# Reshaping a minibinder against a DUF2384 domain

A phenylalanine, next to last in the chain, marks this binding site on a DUF2384 domain-containing protein from an Acidobacteriota bacterium. The site also takes in parts of nearby helices and a loop rich in small and polar residues.

Target sequence: MATELKERVLSAEELMAEVAEVVQSPEVWLDTPNAQLGGIMPRAMLESAEGQEQLHNLVQMIKHGMFS

The starting design, a 94-residue minibinder: SGVTIMAEVKSEEEAKELAREAFEEVSKDEEARKGLEKLAARIVEEYKDEPKLKLIIEVHEEPVNVYVYRPDGGFLDVIPVPSLDELVEIAEEN

Predicted structure:
């Protein structure tokens, strides 16, 4: 039995395209510390698979307005 | 570590008040506060075709991110401001 269907973590290139769909100034945003990431720059999240998943989730949160 | 404040705003004055409230919780820099208020007002003017906006202002120490939505959740924009220096520059623009 499948226990969970989970969206595949995107490559760094796919994540950058996703960011560009949402953010008009991607380079500025990527280098702006973000409270949802605990004060870390989004660009730093591209360095690991876990970080990429967190960045993808952040972009989806922004896109859909799902702030807590 | 930071403050996130959200509200629906119908006018530049309401947007400025939201910006002031968000910023005053993290800093007493009056010039940077004026810059954030001015930015919030500019956002309302930029999206003046919308009768209302939902603004989310996120302040994490010095960086600011402003997220702009229609009230129904439709995404419009995100405006990153990397530092207080940039807010001061906005406040000082003619």
């Amino acid at each position: 039995m499948a226990t969970e269907l989970k969206e595949r973590v995107l490559s760094a290139e796919e994540l950058m395209a996703e960011v560009a769909e949402v953010v008009q100034s991607p380079e500025v945003w990527l280098d702006t510390p973000n409270a949802q990431l605990g004060g870390i720059m989004p660009r730093a999240m591209l360095e690991s698979a876990e970080g990429q998943e967190q960045l993808h989730n952040l972009v989806q949160m922004i896109k859909h307005g799902m702030f807590s | 570590s930071g403050v996130t404040i959200m509200a629906e705003v119908k006018s530049e004055e309401e947007a400025k008040e939201l910006a002031r409230e968000a910023f005053e919780e993290v800093s007493k820099d009056e010039e940077a506060r004026k810059g954030l208020e001015k930015l919030a007002a500019r956002i309302v003017e930029e999206y003046k075709d919308e009768p209302k906006l939902k603004l989310i202002i996120e302040v994490h120490e010095e960086p600011v991110n402003v997220y702009v939505y229609r009230p129904d959740g439709g995404f419009l924009d995100v405006i990153p401001v990397p530092s207080l220096d940039e807010l001061v520059e906005i406040a000082e623009e003619n």

None of these binders was made or assayed, so all structures and outcomes are computed predictions.

The binder met the target mainly with its sheet. Strand 2 lay along the target's A35 and Q36, strand 3 faced its I62 and F67, and strand 4 ran past its V23, V28 and W29. Each variant was built on, and compared with, the best design so far, called the template. All mutations were in the binder.

## 1. V64K

V64, on strand 3, only grazed the target's T32. Under V64K, the interface was predicted to become much weaker, and the variant was set aside. No reliable placement on the target emerged. The old contact was too faint to explain this, though a long, charged lysine may have suited the strand poorly.

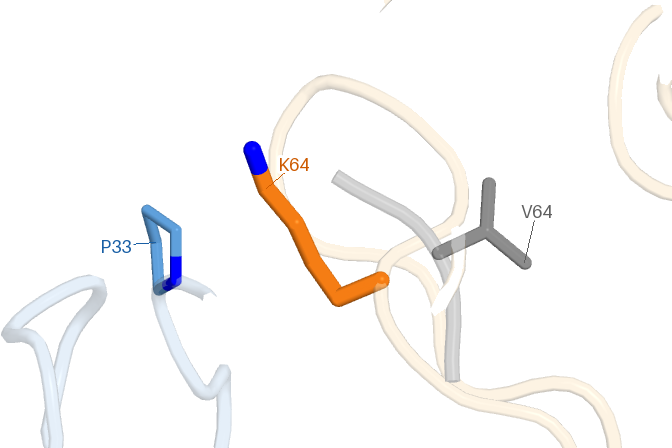
V64K beside the target's P33, with the old side chain in gray, the new one in orange and the target in blue. Dashes in these pictures mark polar contacts in a single prediction; only those that persist from model to model count as bonds in the text.

## 2. F75L

F75, in the loop before strand 4, rested against the target's V22 and I62. With F75L, the complex was expected to form more readily, and this variant became the template. Leucine made only light contact with V22, I62 and K63. Perhaps a smaller hydrophobic group let the rest of the sheet settle more comfortably.

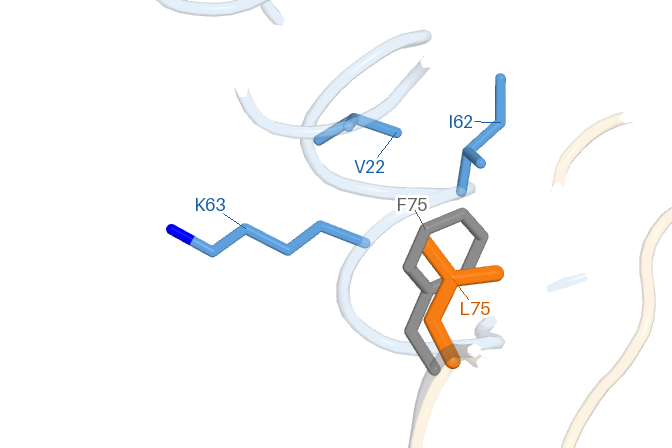
F75L with the target's V22, I62 and K63.

## 3. N65M and P82R

N65, on strand 3, brushed the target's W29, T32, P33 and N34, while P82, just beyond strand 4, sat against its V28. Predicted binding with N65M and P82R worsened, so neither was kept.

Methionine leaned on W29, and arginine reached V28 and T32. However, the binder's H60 left the target's G39, and its Y67 lost a hydrogen bond to the target's N34. Either mutation could have been responsible.

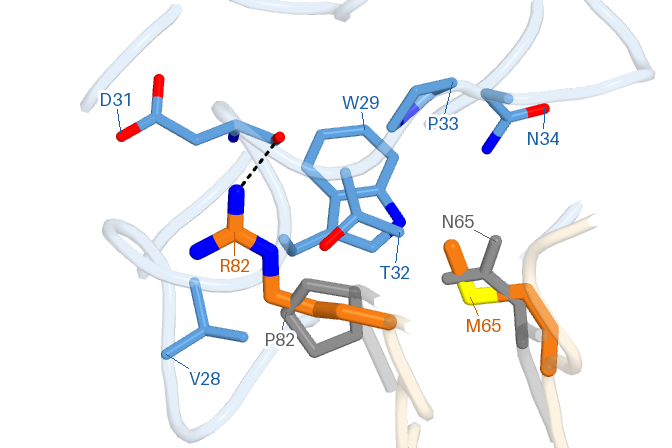
N65M and P82R with the target's V28, W29 and D31 through N34.

## 4. Y69K

Y69, on strand 3, hydrogen-bonded to the backbone of the target's I62 and lay against its G65 and F67. Under Y69K, the modelled interface became far weaker, and the template stood.

Lysine bonded to the backbone of the target's I62 and M66, and the binder's K54 found the backbone of F67. Yet position 69 no longer covered G65 and F67. Extra hydrogen bonds apparently could not replace the fit of the tyrosine ring.

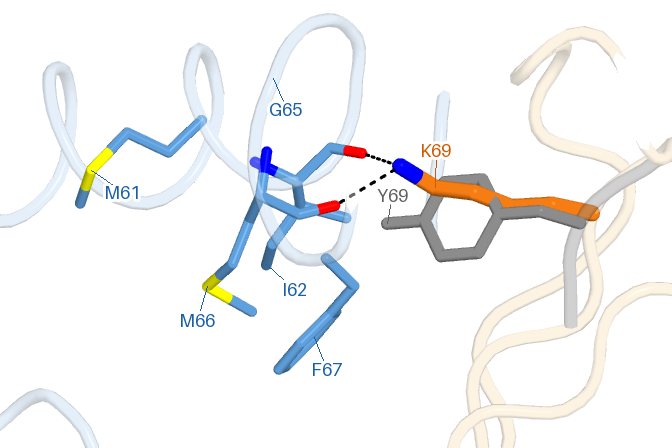
Y69K with the target's M61, I62, G65, M66 and F67.

## 5. V64I

V64 sat at the margin of the interface, just within reach of the target's T32. With V64I, the complex was predicted to form about as readily, and valine stayed.

Isoleucine touched T32 just as lightly. Both residues are hydrophobic and beta-branched, which may explain why this strand accepted isoleucine but not lysine. The bond from the binder's Y67 to the target's N34 disappeared without evident cost.

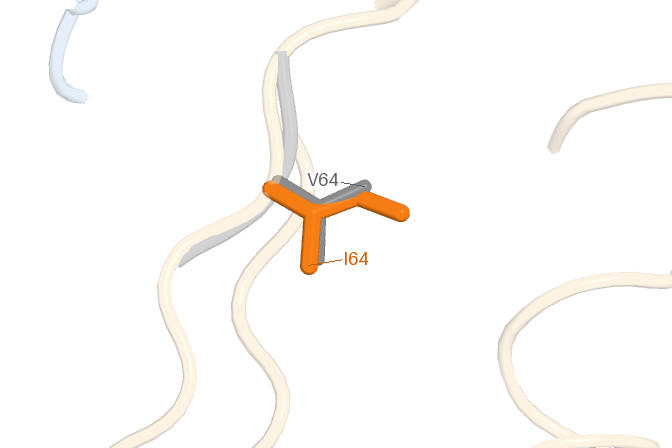
V64I, with no target residue close enough to be drawn.

## 6. H60W and Y67W

H60, on strand 2, contacted the target's A35 and G39. The binder's Y67, on strand 3, hydrogen-bonded to the target's N34 and nestled against its I62 and F67. Computed binding with H60W and Y67W worsened sharply, and the pair was dropped.

The binder's position on the target became uncertain. Tryptophan is bulkier than either original residue, so crowding was plausible, but this variant alone could not locate the trouble.

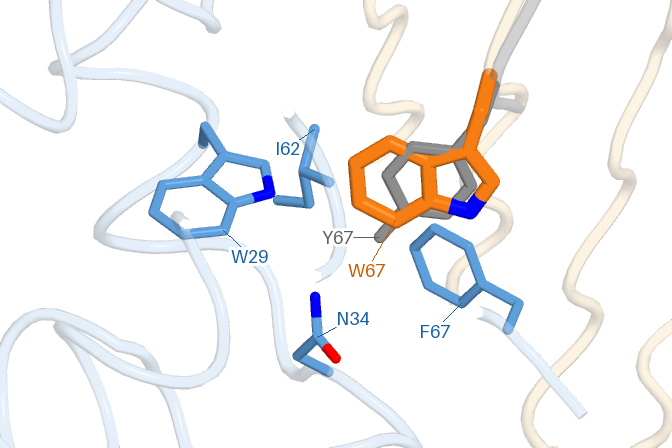
Y67W with the target's W29, N34, I62 and F67.

## 7. P80L and V81I

On strand 4, P80 fitted against the target's V28, W29 and T32, and V81 skimmed T32. Under P80L and V81I, the interface was expected to become much weaker, so the template was unchanged.

Leucine kept proline's partners, but isoleucine had no lasting contact. The binder's P82 left the target's V28, and its Y69 left the target's F67. Losing proline's rigidity may have shifted the sheet, although the mutations were not tried separately.

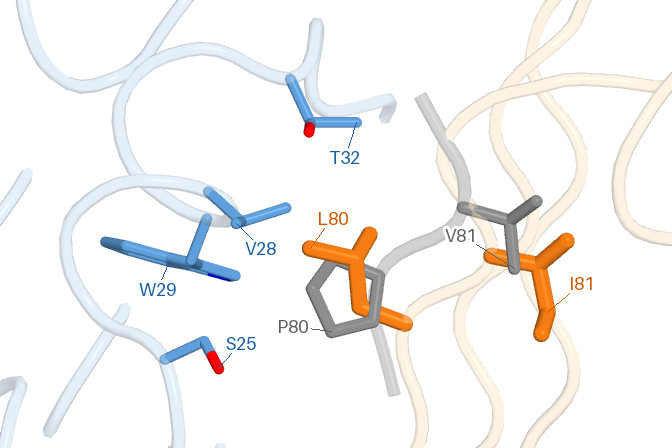
P80L and V81I with the target's S25, V28, W29 and T32.

## 8. E58R

E58, on strand 2, lay against the target's A35 and Q36 and hydrogen-bonded to Q36. With E58R, the complex was predicted to form far less readily, and the mutation was discarded. No trustworthy bound arrangement was found. Arginine is longer, reverses the charge and donates hydrogen bonds where glutamate accepts them, and any of these could have disturbed the fit.

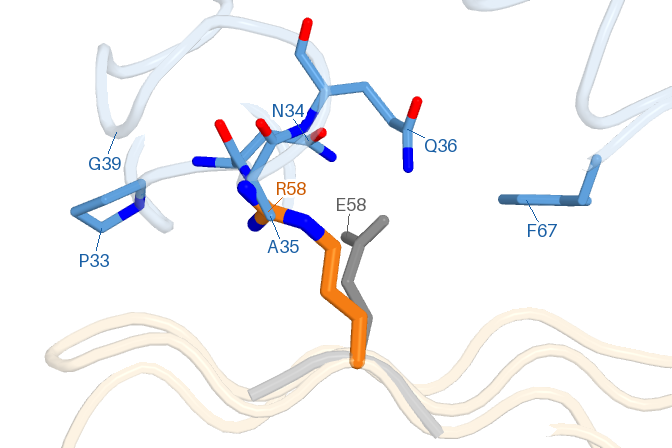
E58R laid onto the earlier design's pose, with the target's P33 through Q36, G39 and F67.

## 9. E58D and H60W

Both positions faced the same target loop, E58 at A35 and Q36, and H60 at A35 and G39. Predicted binding with E58D and H60W improved, and both entered the template.

Aspartate kept the hydrogen bond to Q36, while tryptophan spread across A35, G38 and G39. Glycines leave the backbone exposed, which probably suited a broad, flat ring. Neither mutation could be credited alone. Still, W60 fitted here, casting suspicion on Y67W, or its combination with W60, in variant 6.

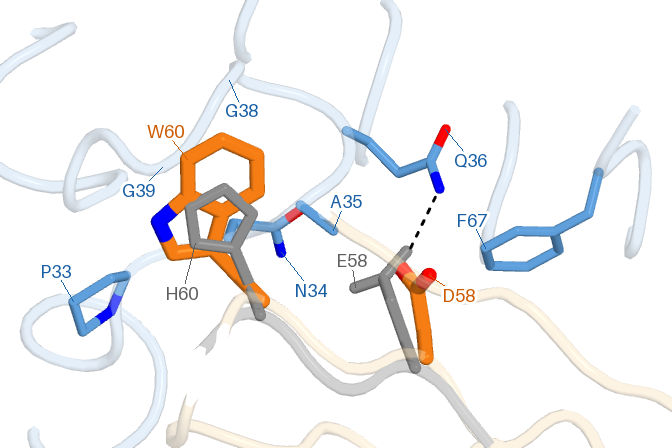
H60W and E58D with the target's P33 through Q36, G38, G39 and F67.

## 10. Y47R and L75M

Y47, in helix 2, had a glancing contact with the target's Q24, and L75 lightly met its V22, I62 and K63. Under Y47R and L75M, the computed interface became weaker, and neither was carried forward.

Arginine found no steady partner. Methionine pressed against V22 and I62, as phenylalanine had. Closer contact there again came with a poorer result than leucine gave, but Y47R could equally have caused the loss.

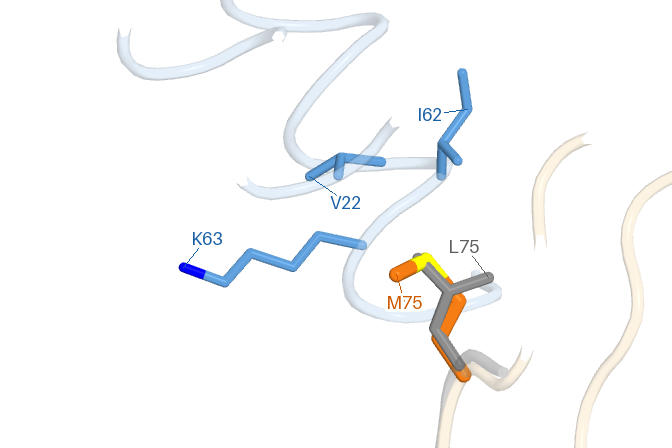
L75M with the target's V22, I62 and K63.

## 11. I56A

I56, on strand 2, bore against the target's F67. With I56A, the complex was expected to form more readily, and this variant became the template.

Alanine still touched F67, now joined by the binder's T4 and M6 from strand 1. The binder's D58 traded its hydrogen bond to the target's Q36 for one to the backbone of A35. Trimming the side chain seemingly made room for the phenyl ring to settle against more of the sheet.

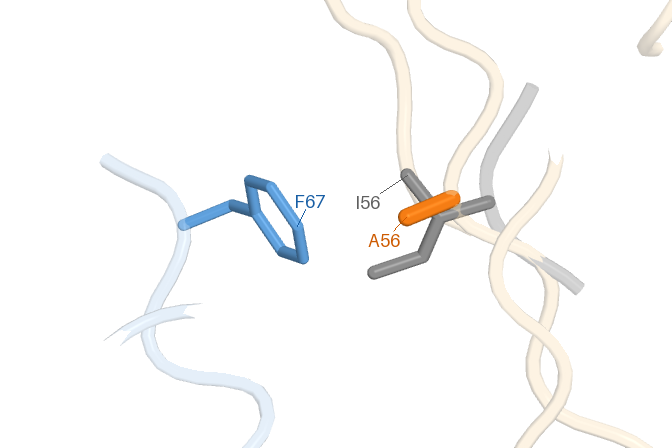
I56A with the target's F67.

## 12. L75T

L75 sat loosely beside the target's V22, I62 and K63. Modelled binding with L75T worsened greatly, so leucine remained.

Threonine hydrogen-bonded to the backbone of K63, but across the interface the binder's D58 and W60 lost hold of the target's A35 and P33, respectively. A short polar residue may have pulled the binder askew. With phenylalanine also ranking below leucine, the position seemed to prefer a medium-sized hydrophobic group.

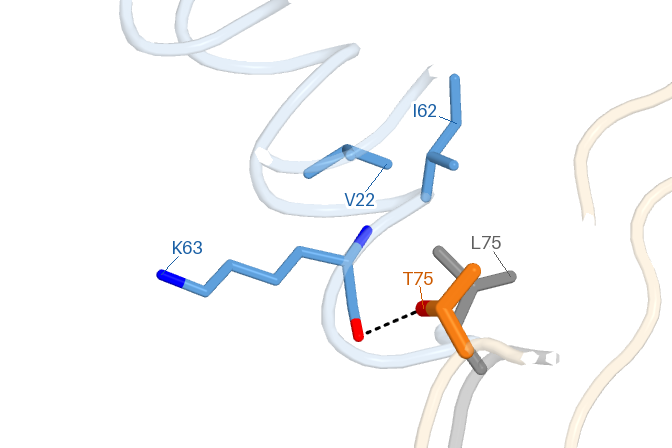
L75T with the target's V22, I62 and K63.

## 13. P82V

P82 lay against the target's V28 and T32. Under P82V, the interface was predicted to become far weaker, and proline was retained.

Valine hardly reached either residue, and the binder's W60 slipped off the target's P33. Proline probably held this loop in a useful shape, a reading that also fitted the decline when P82R accompanied N65M.

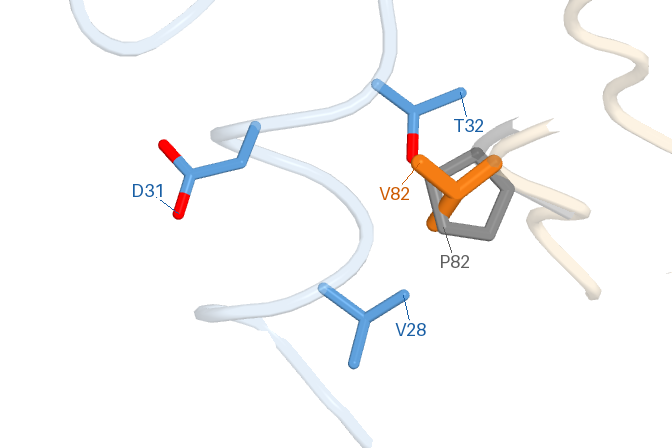
P82V with the target's V28, D31 and T32.

## 14. D29E

The binder's D29, in a loop, had no persistent contact with the target. With D29E, the complex was expected to form much less readily, and the mutation was not adopted.

Glutamate made no steady contact either. The binder's D58 switched from the target's A35 back to Q36, and its W60 left the target's P33. The contacts did not explain how such a mild, remote change had this effect.

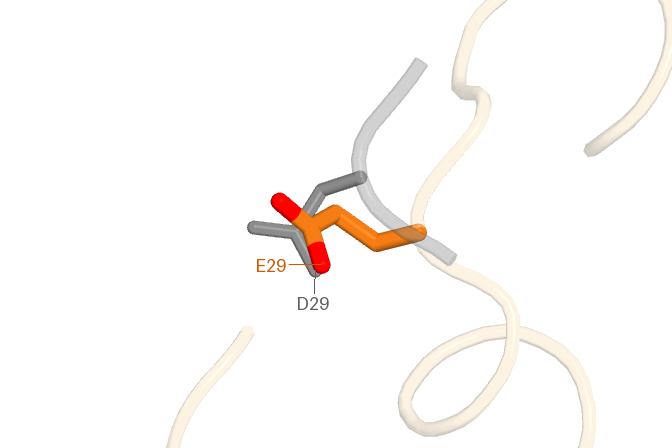
D29E, with no target residue near enough to be shown.

## 15. A56Q

A56 touched the target's F67 alongside the binder's T4 and M6. Predicted binding with A56Q worsened markedly, and alanine stayed. The variant could not be placed on the target with confidence. Glutamine likely put a long polar group into the space the ring occupied, consistent with alanine having outdone isoleucine.

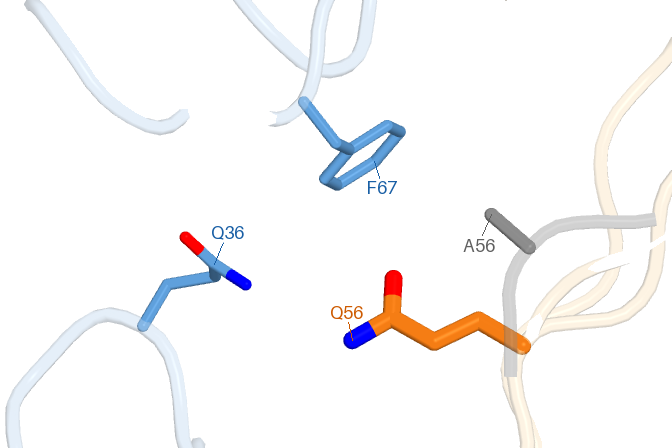
A56Q with the target's Q36 and F67.

## 16. K54W and Y69W

K54, on strand 2, had no regular target partner. Y69 hydrogen-bonded to the backbone of the target's I62 and covered its G65 and F67. Under K54W and Y69W, the modelled interface became much weaker, and both were left out.

W54 did not engage the target. W69 kept the backbone bond and G65 but lost F67, as did the binder's M6, while its D58 left the target's A35. Like lysine earlier, tryptophan at 69 gave up contact with F67, a plausible cause, though K54W may have contributed.

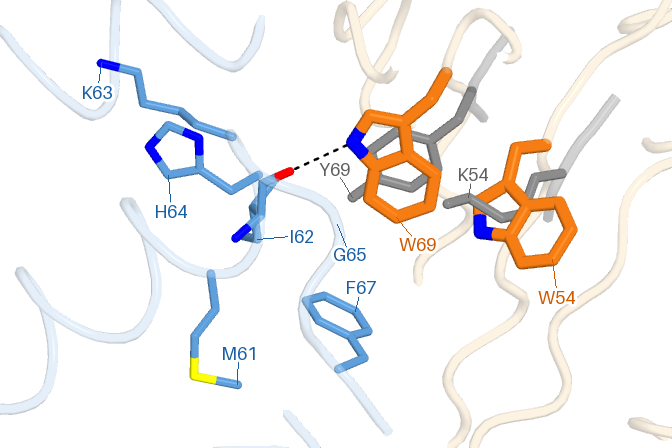
Y69W and K54W with the target's M61 through G65 and F67.

## The final design

The best design was variant 11, which carried F75L, E58D, H60W and I56A. It was predicted to bind far better than the starting design, with a confidently modelled interface.

Final sequence: SGVTIMAEVKSEEEAKELAREAFEEVSKDEEARKGLEKLAARIVEEYKDEPKLKLAIDVWEEPVNVYVYRPDGGLLDVIPVPSLDELVEIAEEN

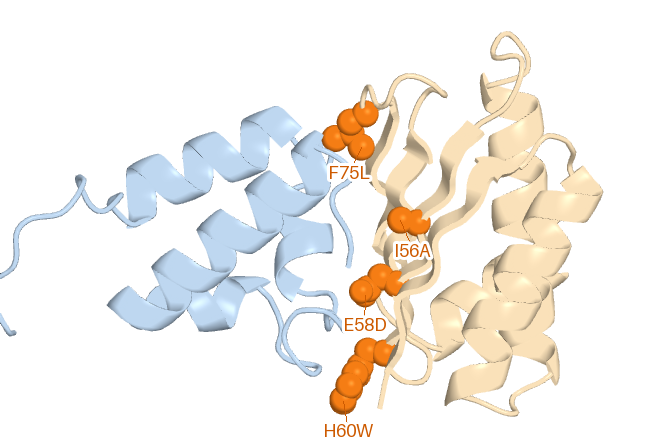
The whole final complex, with the target in pale blue, the binder in pale orange and the side chains that differ from the start as orange spheres.

## What this target wants

The predictions favored room for the target's F67, with a small alanine at binder position 56 and T4, M6, Y67 and Y69 around the ring. Tyrosine was preferred at both 67 and 69, where it combined aromatic packing with hydrogen bonds to the target: Y67 to W29 and N34, and Y69 to the backbone of I62. The alternatives with tryptophan were tried only in paired mutations.

Against the target's loop from P33 to G39, the predictions favored a short acidic residue at binder position 58 together with a broad aromatic at 60. The binder's P80 and P82 suited the patch around the target's V28 and T32. Position 75 did best with leucine, and position 64 accepted valine or isoleucine.

The models argued against bulk or polarity at 56, positive charge at 58, 64 or 69, a short polar residue at 75, and replacing the prolines at 80 and 82. An added contact or hydrogen bond often came with weaker predicted binding, so the fit of the whole sheet appeared to matter more than any local gain.